The target is a bacterial transposon-transfer assisting protein.

Target sequence: MGQFNFEETNLICCYRKKTRADTVAAITAALPHMETEIQELAERTAEKLKKLTEDEFAGLVFLPAEDME

Starting antibody Fv, numbered sequentially along each chain: VH: QVQLVQSGAEVKKPGASVKVSCKGSGYTFTGLSIHWVRQAPGQRLEWIGEIYPGTGYTRYNQKFKGRVTLTVDISASTAYMELSSLRSEDTAVYYCARENFNIFAFDIWGQGTLVTVSS VL: DVVMTQSPLSLPVTPGEPASISCRSSQSPVYGKIRPFVNWYLQKPGQSPQLLIYGASNRFSGVPDRFSGSGSGTDFTLKISRVEAEDVGVYYCMQMSILSYTFGQGTKVEIK

Computed backbone of the complex, before any changes:
């Protein structure tokens, strides 16, 4: 059961690093270059990611297959 | 079992507003997003926006920014789409659809609500 | 914005014959390595759309195995191995990407 909708999952896949902390850092570094509508999505997604442990993050299934990896 | 049931057809004049309801049943309403899609006669499907009832977050197609508002009533398991400043080109069937977060597709659709805008 | 272009727009078929519908996405702004996530829907006459294929190639539950999807990048295909009378309707591809959820024009499949 995913806790992230499509847009949030898509954003995570765009910036995914090996760790949750590095992924959050990558999203945060990109914020100044995002359009306003994307910034709200990115900030919300980063805040949701911060609530995960690194083990929980490593267990997330992401796109691009029929099952997210 | 899992259903989305929409309110009935509406006839409106240019400049008015319309509010279409979409009641979900058979699943945890707050767990999945509701999307709104319209289809003008003979035209392709067009995405309007999305609301996630669990938090109230919305996203809108920029084409409709400023004219569309998506809301939910969690206690009634109902989503609403309000479209203001109606024009004749807003005549369409309006659908609600549920996003399944495991497959990222609209797996359940409402029956559609015809909105006719005529002078 | 990502534009989805389907071909053909009209597809008359004889029952029992195969059908193939293509869908091409335009280049779009992307953040990172994201590609459009592409789904296929069928709208039978007088009905709401129904999901057939998600993620380019995965059949949704209850969809007959005569339907298959394929493709990657910008080119996607829906195939019906043997068209049946109940398959008539308009087929839409849909892409999902950040800031952009767009449908193709539709392909009307009808029995000739």
């Amino acid at each position: 059961m995913g806790q992230f909708n499509f847009e949030e999952t898509n954003l995570i896949c765009c910036y995914r690093k090996k760790t949750r902390a590095d992924t959050v850092a990558a999203i945060t570094a990109a914020l100044p270059h995002m359009e306003t509508e994307i910034q709200e999505l990115a900030e919300r997604t980063a805040e949701k990611l911060k609530k995960l442990t690194e083990d929980e993050f490593a267990g997330l299934v992401f796109l691009p297959a029929e099952d997210m990896e | 079992q899992v259903q989305l049931v929409q309110s009935g057809a509406e006839v409106k004049k240019p400049g008015a507003s319309v509010k279409v309801s979409c009641k979900g049943s058979g699943y945890t309403f707050t767990g999945l997003s509701i999307h709104w899609v319209r289809q003008a006669p003979g035209q392709r499907l067009e995405w309007i926006g999305e609301i996630y009832p669990g938090t109230g977050y919305t996203r809108y197609n920029q084409k409709f920014k400023g004219r569309v508002t998506l809301t939910v009533d969690i206690s009634a398991s109902t989503a609403y789409m309000e479209l203001s400043s109606l024009r004749s080109e807003d005549t369409a069937v309006y659908y609600c659809a549920r996003e399944n977060f495991n497959i990222f597709a609209f797996d359940i659709w409402g029956q559609g609500t015809l909105v006719t805008v005529s002078s | 914005d990502v534009v989805m272009t389907q071909s053909p727009l009209s597809l008359p078929v004889t029952p029992g014959e195969p059908a193939s519908i293509s869908c091409r996405s335009s280049q779009s702004p992307v953040y990172g390595k994201i590609r459009p996530f592409v789904n296929w829907y069928l709208q039978k006459p007088g009905q709401s759309p129904q999901l057939l294929i998600y993620g380019a190639s995965n059949r949704f539950s209850g969809v007959p195995d005569r339907f298959s999807g394929s493709g990657s990048g910008t080119d996607f295909t829906l195939k019906i191995s043997r068209v049946e009378a109940e398959d008539v309707g308009v087929y839409y591809c849909m892409q999902m990407s950040i800031l952009s959820y767009t449908f193709g024009q539709g392909t009307k499949v009808e029995i000739k």

All structures and outcomes here come from comparing a model's predictions, not from measurements.

## Step 1: Two rings in CDR-H3

Problem: Heavy-chain Phe101 rests on target Phe4 and Asn5, and heavy-chain Phe104 on target Asn5, Phe6, Thr9 and Leu63. What do F101Q and F104L do?

Solution: By the model, binding is less likely, so the start remains the baseline. No reliable pose emerges, but the broad aromatic surfaces may be hard to replace.

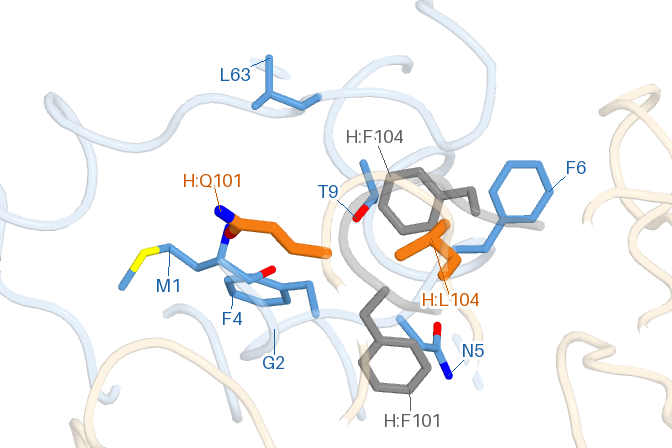
Heavy-chain F101Q and F104L near target Phe4, Asn5 and Phe6, with old side chains gray, new ones orange and target residues blue. Each close-up shows one of several predicted models, with close polar atoms joined by dashes; a bond that most other predictions lack is treated as absent in the text.

## Step 2: Two heavy-chain charges

Problem: Heavy-chain Arg59 forms a salt bridge with target Glu7, and heavy-chain Glu99 hydrogen-bonds to the target's Phe6 backbone. How do R59Y and E99T fare?

Solution: The model rates this variant less likely to bind and cannot place it confidently. Tyrosine lacks the positive charge, and threonine may be too short to reach the backbone.

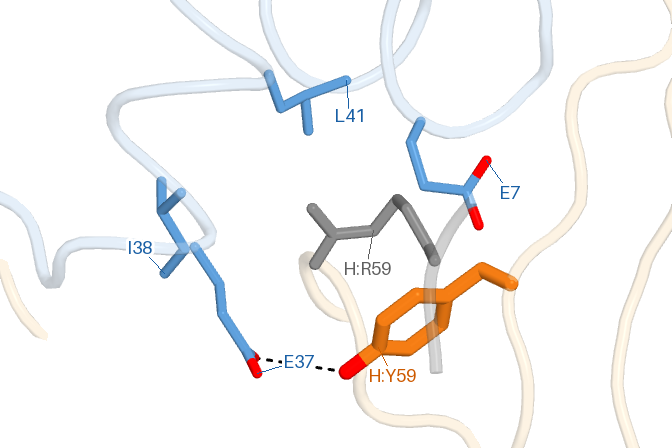
Heavy-chain R59Y with target Glu7, Glu37, Ile38 and Leu41.

## Step 3: Larger residues in CDR-L3

Problem: Light-chain Ser97 grazes target Phe6, Glu7 and Asn10, while its neighbor Ile98 sits against target Asn10 and Ile38. What about S97R and I98Y?

Solution: Binding is predicted to be less likely. The pose is uncertain, so crowding by the larger side chains is only a guess.

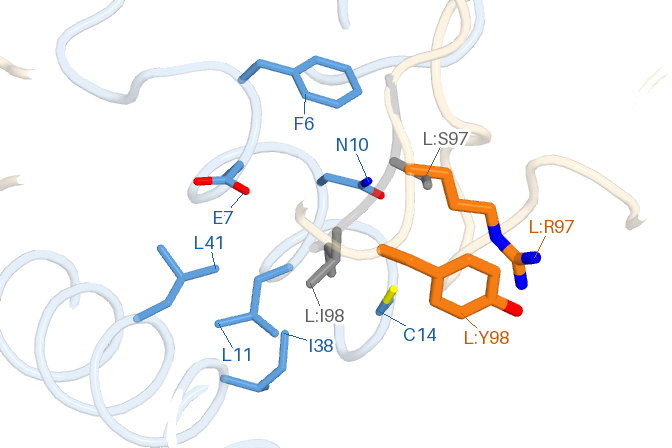
Light-chain S97R and I98Y, laid onto the baseline pose, near target Phe6, Asn10 and Ile38.

## Step 4: An acid and a framework site

Problem: Heavy-chain Glu50 hydrogen-bonds to target Asn5 but lies near the target's similarly charged Glu7. Light-chain Tyr54 has no stable contact. What follows from heavy-chain E50N with light-chain Y54W?

Solution: The pair is less likely to bind, by the model, and yields no dependable pose. Relieving repulsion sounds helpful, and the contacts leave this result unexplained.

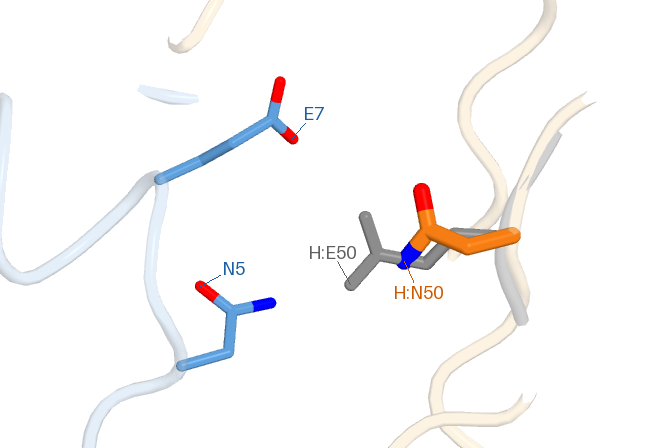
Heavy-chain E50N, laid onto the baseline pose, with target Asn5 and Glu7.

## Step 5: Polar replacements

Problem: Heavy-chain Phe101 meets target Phe4 and Asn5, and light-chain Ile34 meets target Asn10, Cys13 and Cys14. What happens with F101E and I34H?

Solution: The predicted chance of binding falls, and the model settles on no clear arrangement. Both mutations put polar groups at packing positions, which may be the cost.

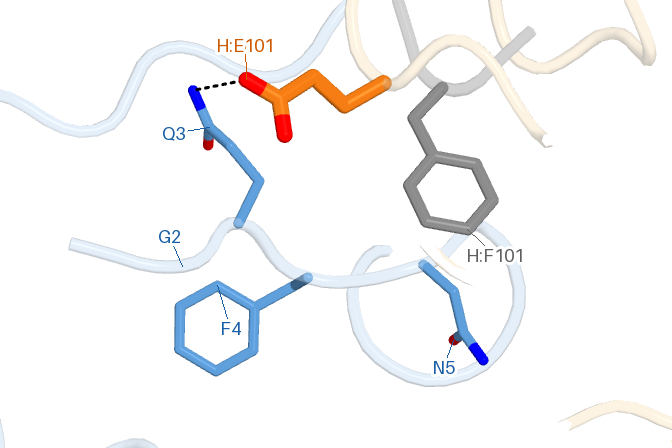
Heavy-chain F101E with target Gly2, Gln3, Phe4 and Asn5.

## Step 6: A charge and a hydroxyl

Problem: Heavy-chain Thr55 makes no lasting contact, and light-chain Tyr101 leans on target Glu7. What do T55D and Y101F change?

Solution: The model finds binding far more likely, and both mutations enter the baseline. Heavy-chain Asp55 forms a salt bridge with target Arg44, while light-chain Phe101 stays against target Glu7. The new charge pair plausibly helps, though neither mutation is tested alone.

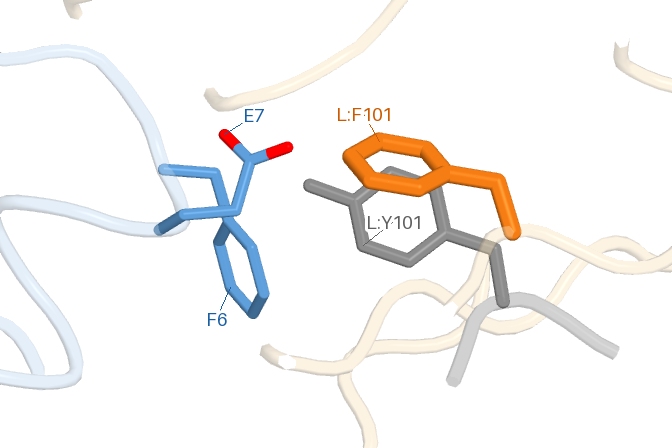
Light-chain Y101F with target Phe6 and Glu7.

## Step 7: CDR-H1 and CDR-L1

Problem: Heavy-chain Ser33 only brushes target Asn5, and light-chain Phe37 contacts target Phe6 and Leu63. How do S33D and F37L compare?

Solution: This variant is more likely to bind, by the model, and becomes the baseline. Heavy-chain Asp33 hydrogen-bonds to target Asn5, light-chain Leu37 retains target Phe6, and heavy-chain Arg59 gains target Leu41. A carboxylate suits asparagine's amide, which may contribute.

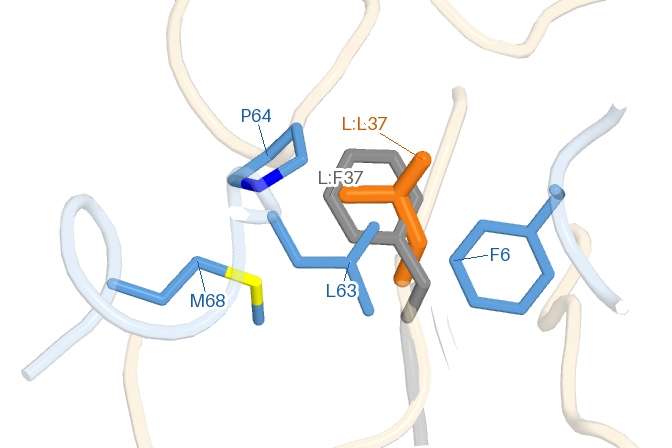
Light-chain F37L with target Phe6, Leu63 and Pro64.

## Step 8: A serine and a ring

Problem: Heavy-chain Asp33 bonds to target Asn5, and light-chain Ile98 now nestles among target Leu11, Ile38 and Leu41. What comes of D33S with I98F?

Solution: Modelled binding becomes less likely. The hydrogen bond disappears, and light-chain Phe98 trades target Ile38 for Asn10. Either the lost bond or the ring's different fit could be responsible.

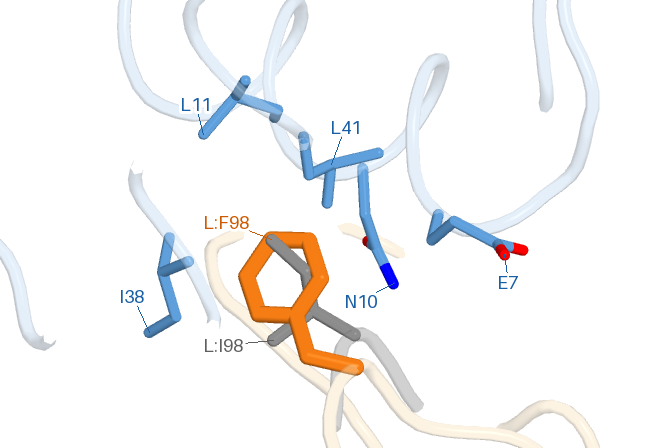
Light-chain I98F with target Asn10, Leu11, Ile38 and Leu41.

## Step 9: An acid and a base

Problem: Heavy-chain Glu50 remains near target Glu7, and light-chain Arg35 has no regular partner. What is the effect of E50T and R35H?

Solution: The model judges the variant less likely to bind. Heavy-chain Thr50 holds no contact, and light-chain His35 skims target Glu69. Heavy-chain Arg59 loses target Leu41 and a salt bridge to target Glu37, suggesting an indirect cost.

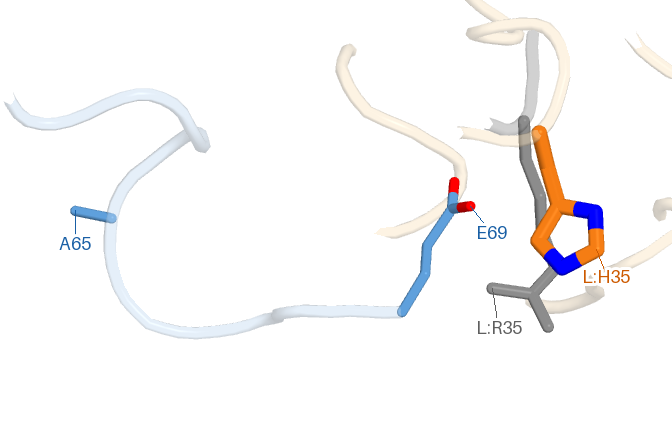
Light-chain R35H with target Ala65 and Glu69.

## Step 10: Smaller residues in CDR-L3

Problem: Light-chain Ser97 lightly touches target Phe6 and Glu7, and light-chain Phe101 lies against that same glutamate. How do S97G and F101L perform?

Solution: Binding is far less likely, by the model. Light-chain Gly97 just reaches target Phe6, while light-chain Leu101 has no consistent contact. Lost ring packing and a more flexible loop are both plausible causes.

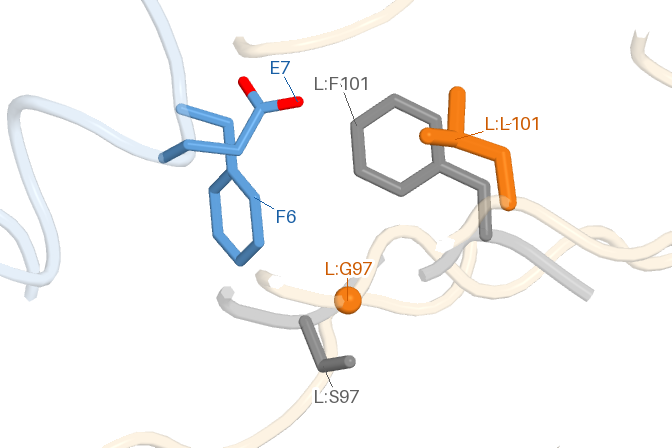
Light-chain S97G and F101L with target Phe6 and Glu7.

## Step 11: Two amides

Problem: Light-chain Arg35 still lacks a steady partner, while light-chain Ile98 contacts target Leu11, Ile38 and Leu41. What about R35Q and I98N?

Solution: The predicted likelihood of binding drops sharply. Light-chain Gln35 stays unengaged, and light-chain Asn98 exchanges the hydrophobic contacts for a hydrogen bond to target Asn10. That bond probably cannot repay the lost packing.

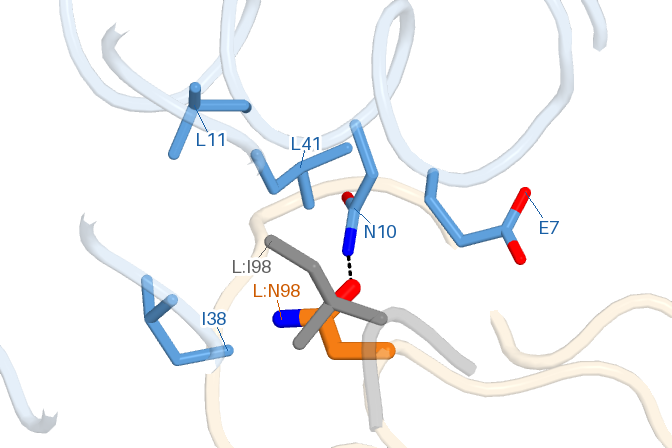
Light-chain I98N with target Asn10, Leu11, Ile38 and Leu41.

## Step 12: Methionine and leucine

Problem: Heavy-chain Tyr57 lies along target Arg44 and hydrogen-bonds to the target's Leu41 backbone. Heavy-chain Asn102 has no persistent contact. What do Y57M and N102L bring?

Solution: Together they make binding less likely in the model. Heavy-chain Met57 keeps target Arg44 but loses the hydrogen bond. Heavy-chain Leu102 reaches target Met1, apparently without compensating.

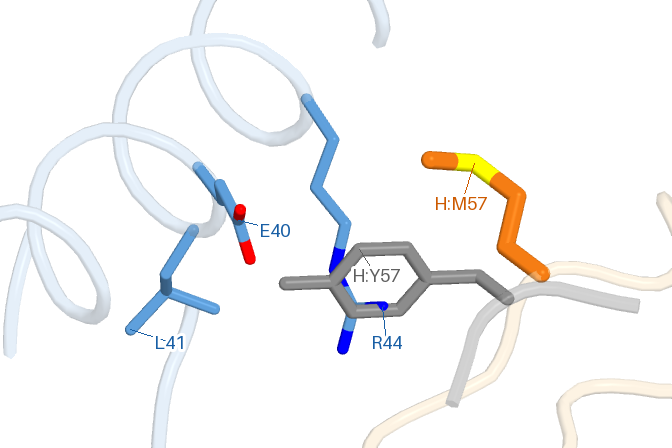
Heavy-chain Y57M with target Glu40, Leu41 and Arg44.

## Step 13: Reshaping CDR-L1

Problem: Light-chain Ile34 touches target Asn10 and Cys13, while light-chain Pro36 has no firm contact. Where do I34F and P36S lead?

Solution: The design is predicted more likely to bind, and both mutations join the baseline. Light-chain Phe34 spans target Asn10, Leu11, Cys14, Tyr15 and Ile38, and light-chain Ser36 grazes target Phe6. The ring may cover this largely hydrophobic helical surface better, and removing proline may let the loop adjust.

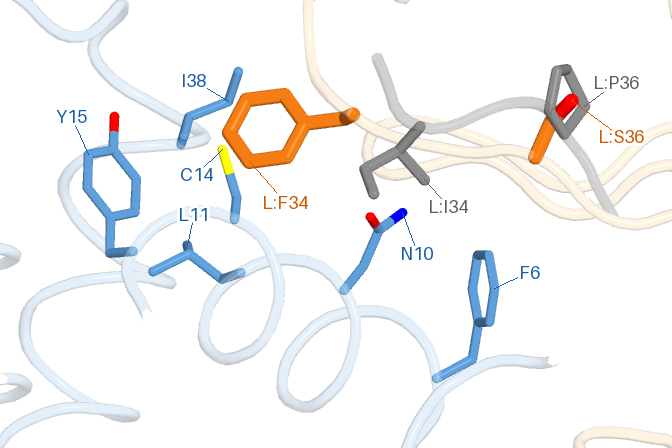
Light-chain I34F and P36S, with the old binder laid onto the new pose, near target Phe6, Leu11, Cys14 and Tyr15.

## Step 14: Aspartates in CDR-H2

Problem: Heavy-chain Glu50 sits near target Glu7, and heavy-chain Tyr57 rests on target Arg44. How do E50D and Y57D fare?

Solution: By the model, this variant is less likely to bind. Heavy-chain Asp57 gains a salt bridge to target Arg44, but heavy-chain Asp50 still faces a like charge, and heavy-chain Arg59 loses target Glu37 and Leu41. Those losses may outweigh the new bridge.

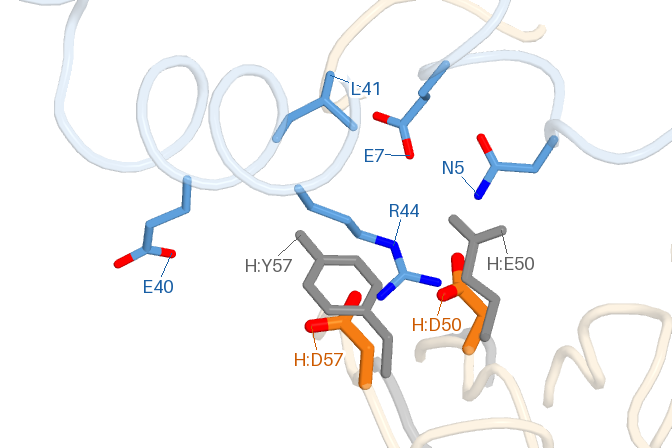
Heavy-chain E50D and Y57D with target Asn5, Glu7 and Arg44.

## Step 15: Rings in CDR-L3

Problem: Light-chain Ser97 brushes target Phe6 and Glu7, and light-chain Ile98 now meets target Glu7, Asn10 and Leu41. What happens with S97Y and I98H?

Solution: The model makes binding far less likely and offers no trustworthy pose. Adjacent rings may be too bulky here.

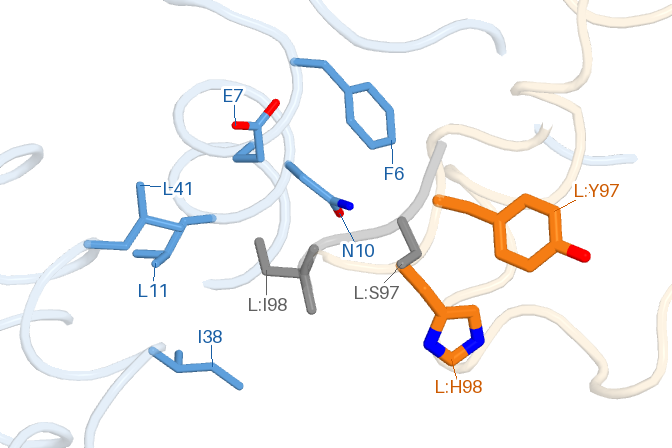
Light-chain S97Y and I98H, laid onto the baseline pose, near target Phe6, Glu7, Asn10 and Leu41.

## Step 16: Two tyrosines

Problem: Heavy-chain Phe104 contacts target Asn5, Phe6, Thr9, Val61 and Leu63. Light-chain Arg35 now touches target Leu63, hydrogen-bonds with Asn10 and Pro64, and pairs with Glu66. What do F104Y and R35Y do?

Solution: Predicted binding is about as likely as before, so the baseline stays. Heavy-chain Tyr104 hydrogen-bonds to target Thr9 and swaps target Val61 and Leu63 for Pro64. Light-chain Tyr35 loses the salt bridge but reaches target Met68. Gains and losses may cancel.

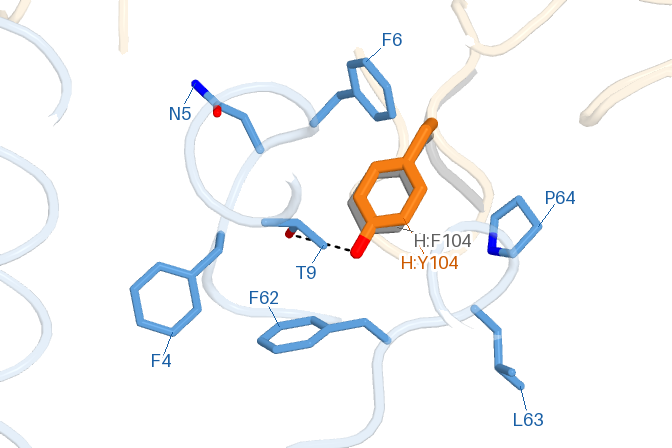
Heavy-chain F104Y with target Phe6, Thr9, Leu63 and Pro64.

## What the predictions favor

The best design comes from step 13 and is far more likely to bind than the start, by the model. It carries heavy-chain S33D and T55D, and light-chain I34F, P36S, F37L and Y101F.

Final sequence: VH: QVQLVQSGAEVKKPGASVKVSCKGSGYTFTGLDIHWVRQAPGQRLEWIGEIYPGDGYTRYNQKFKGRVTLTVDISASTAYMELSSLRSEDTAVYYCARENFNIFAFDIWGQGTLVTVSS VL: DVVMTQSPLSLPVTPGEPASISCRSSQSPVYGKFRSLVNWYLQKPGQSPQLLIYGASNRFSGVPDRFSGSGSGTDFTLKISRVEAEDVGVYYCMQMSILSFTFGQGTKVEIK

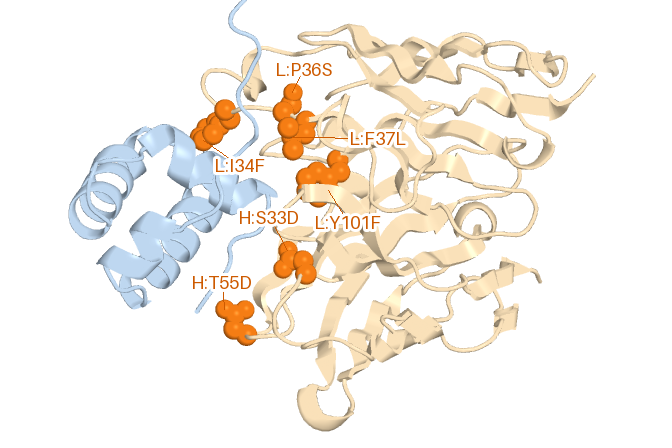
The final complex, with the target pale blue, the binder pale orange and side chains that differ from the start as orange spheres.

Because mutations come in pairs, preferences at single positions are inferences. The predictions favor aromatic rings around the target's Phe4 to Glu7 stretch, at heavy-chain 101 and 104 and light-chain 101. Against the target's helices, they favor light-chain Phe34 and the branched, hydrophobic Ile98, with a small Ser97 beside it. Leucine suffices at light-chain 37.

Matched polar partners complete the interface: heavy-chain Asp33 for target Asn5, heavy-chain Asp55 for target Arg44, heavy-chain Arg59 for target Glu7 and Glu37, and heavy-chain Glu99 for the target's Phe6 backbone.

The predictions disfavor variants that remove those aromatic rings, put rings or polar groups at light-chain 98, or replace heavy-chain Tyr57. They also favor keeping heavy-chain Glu50 despite its apparent charge clash, since every variant that changes it is modelled as less likely to bind.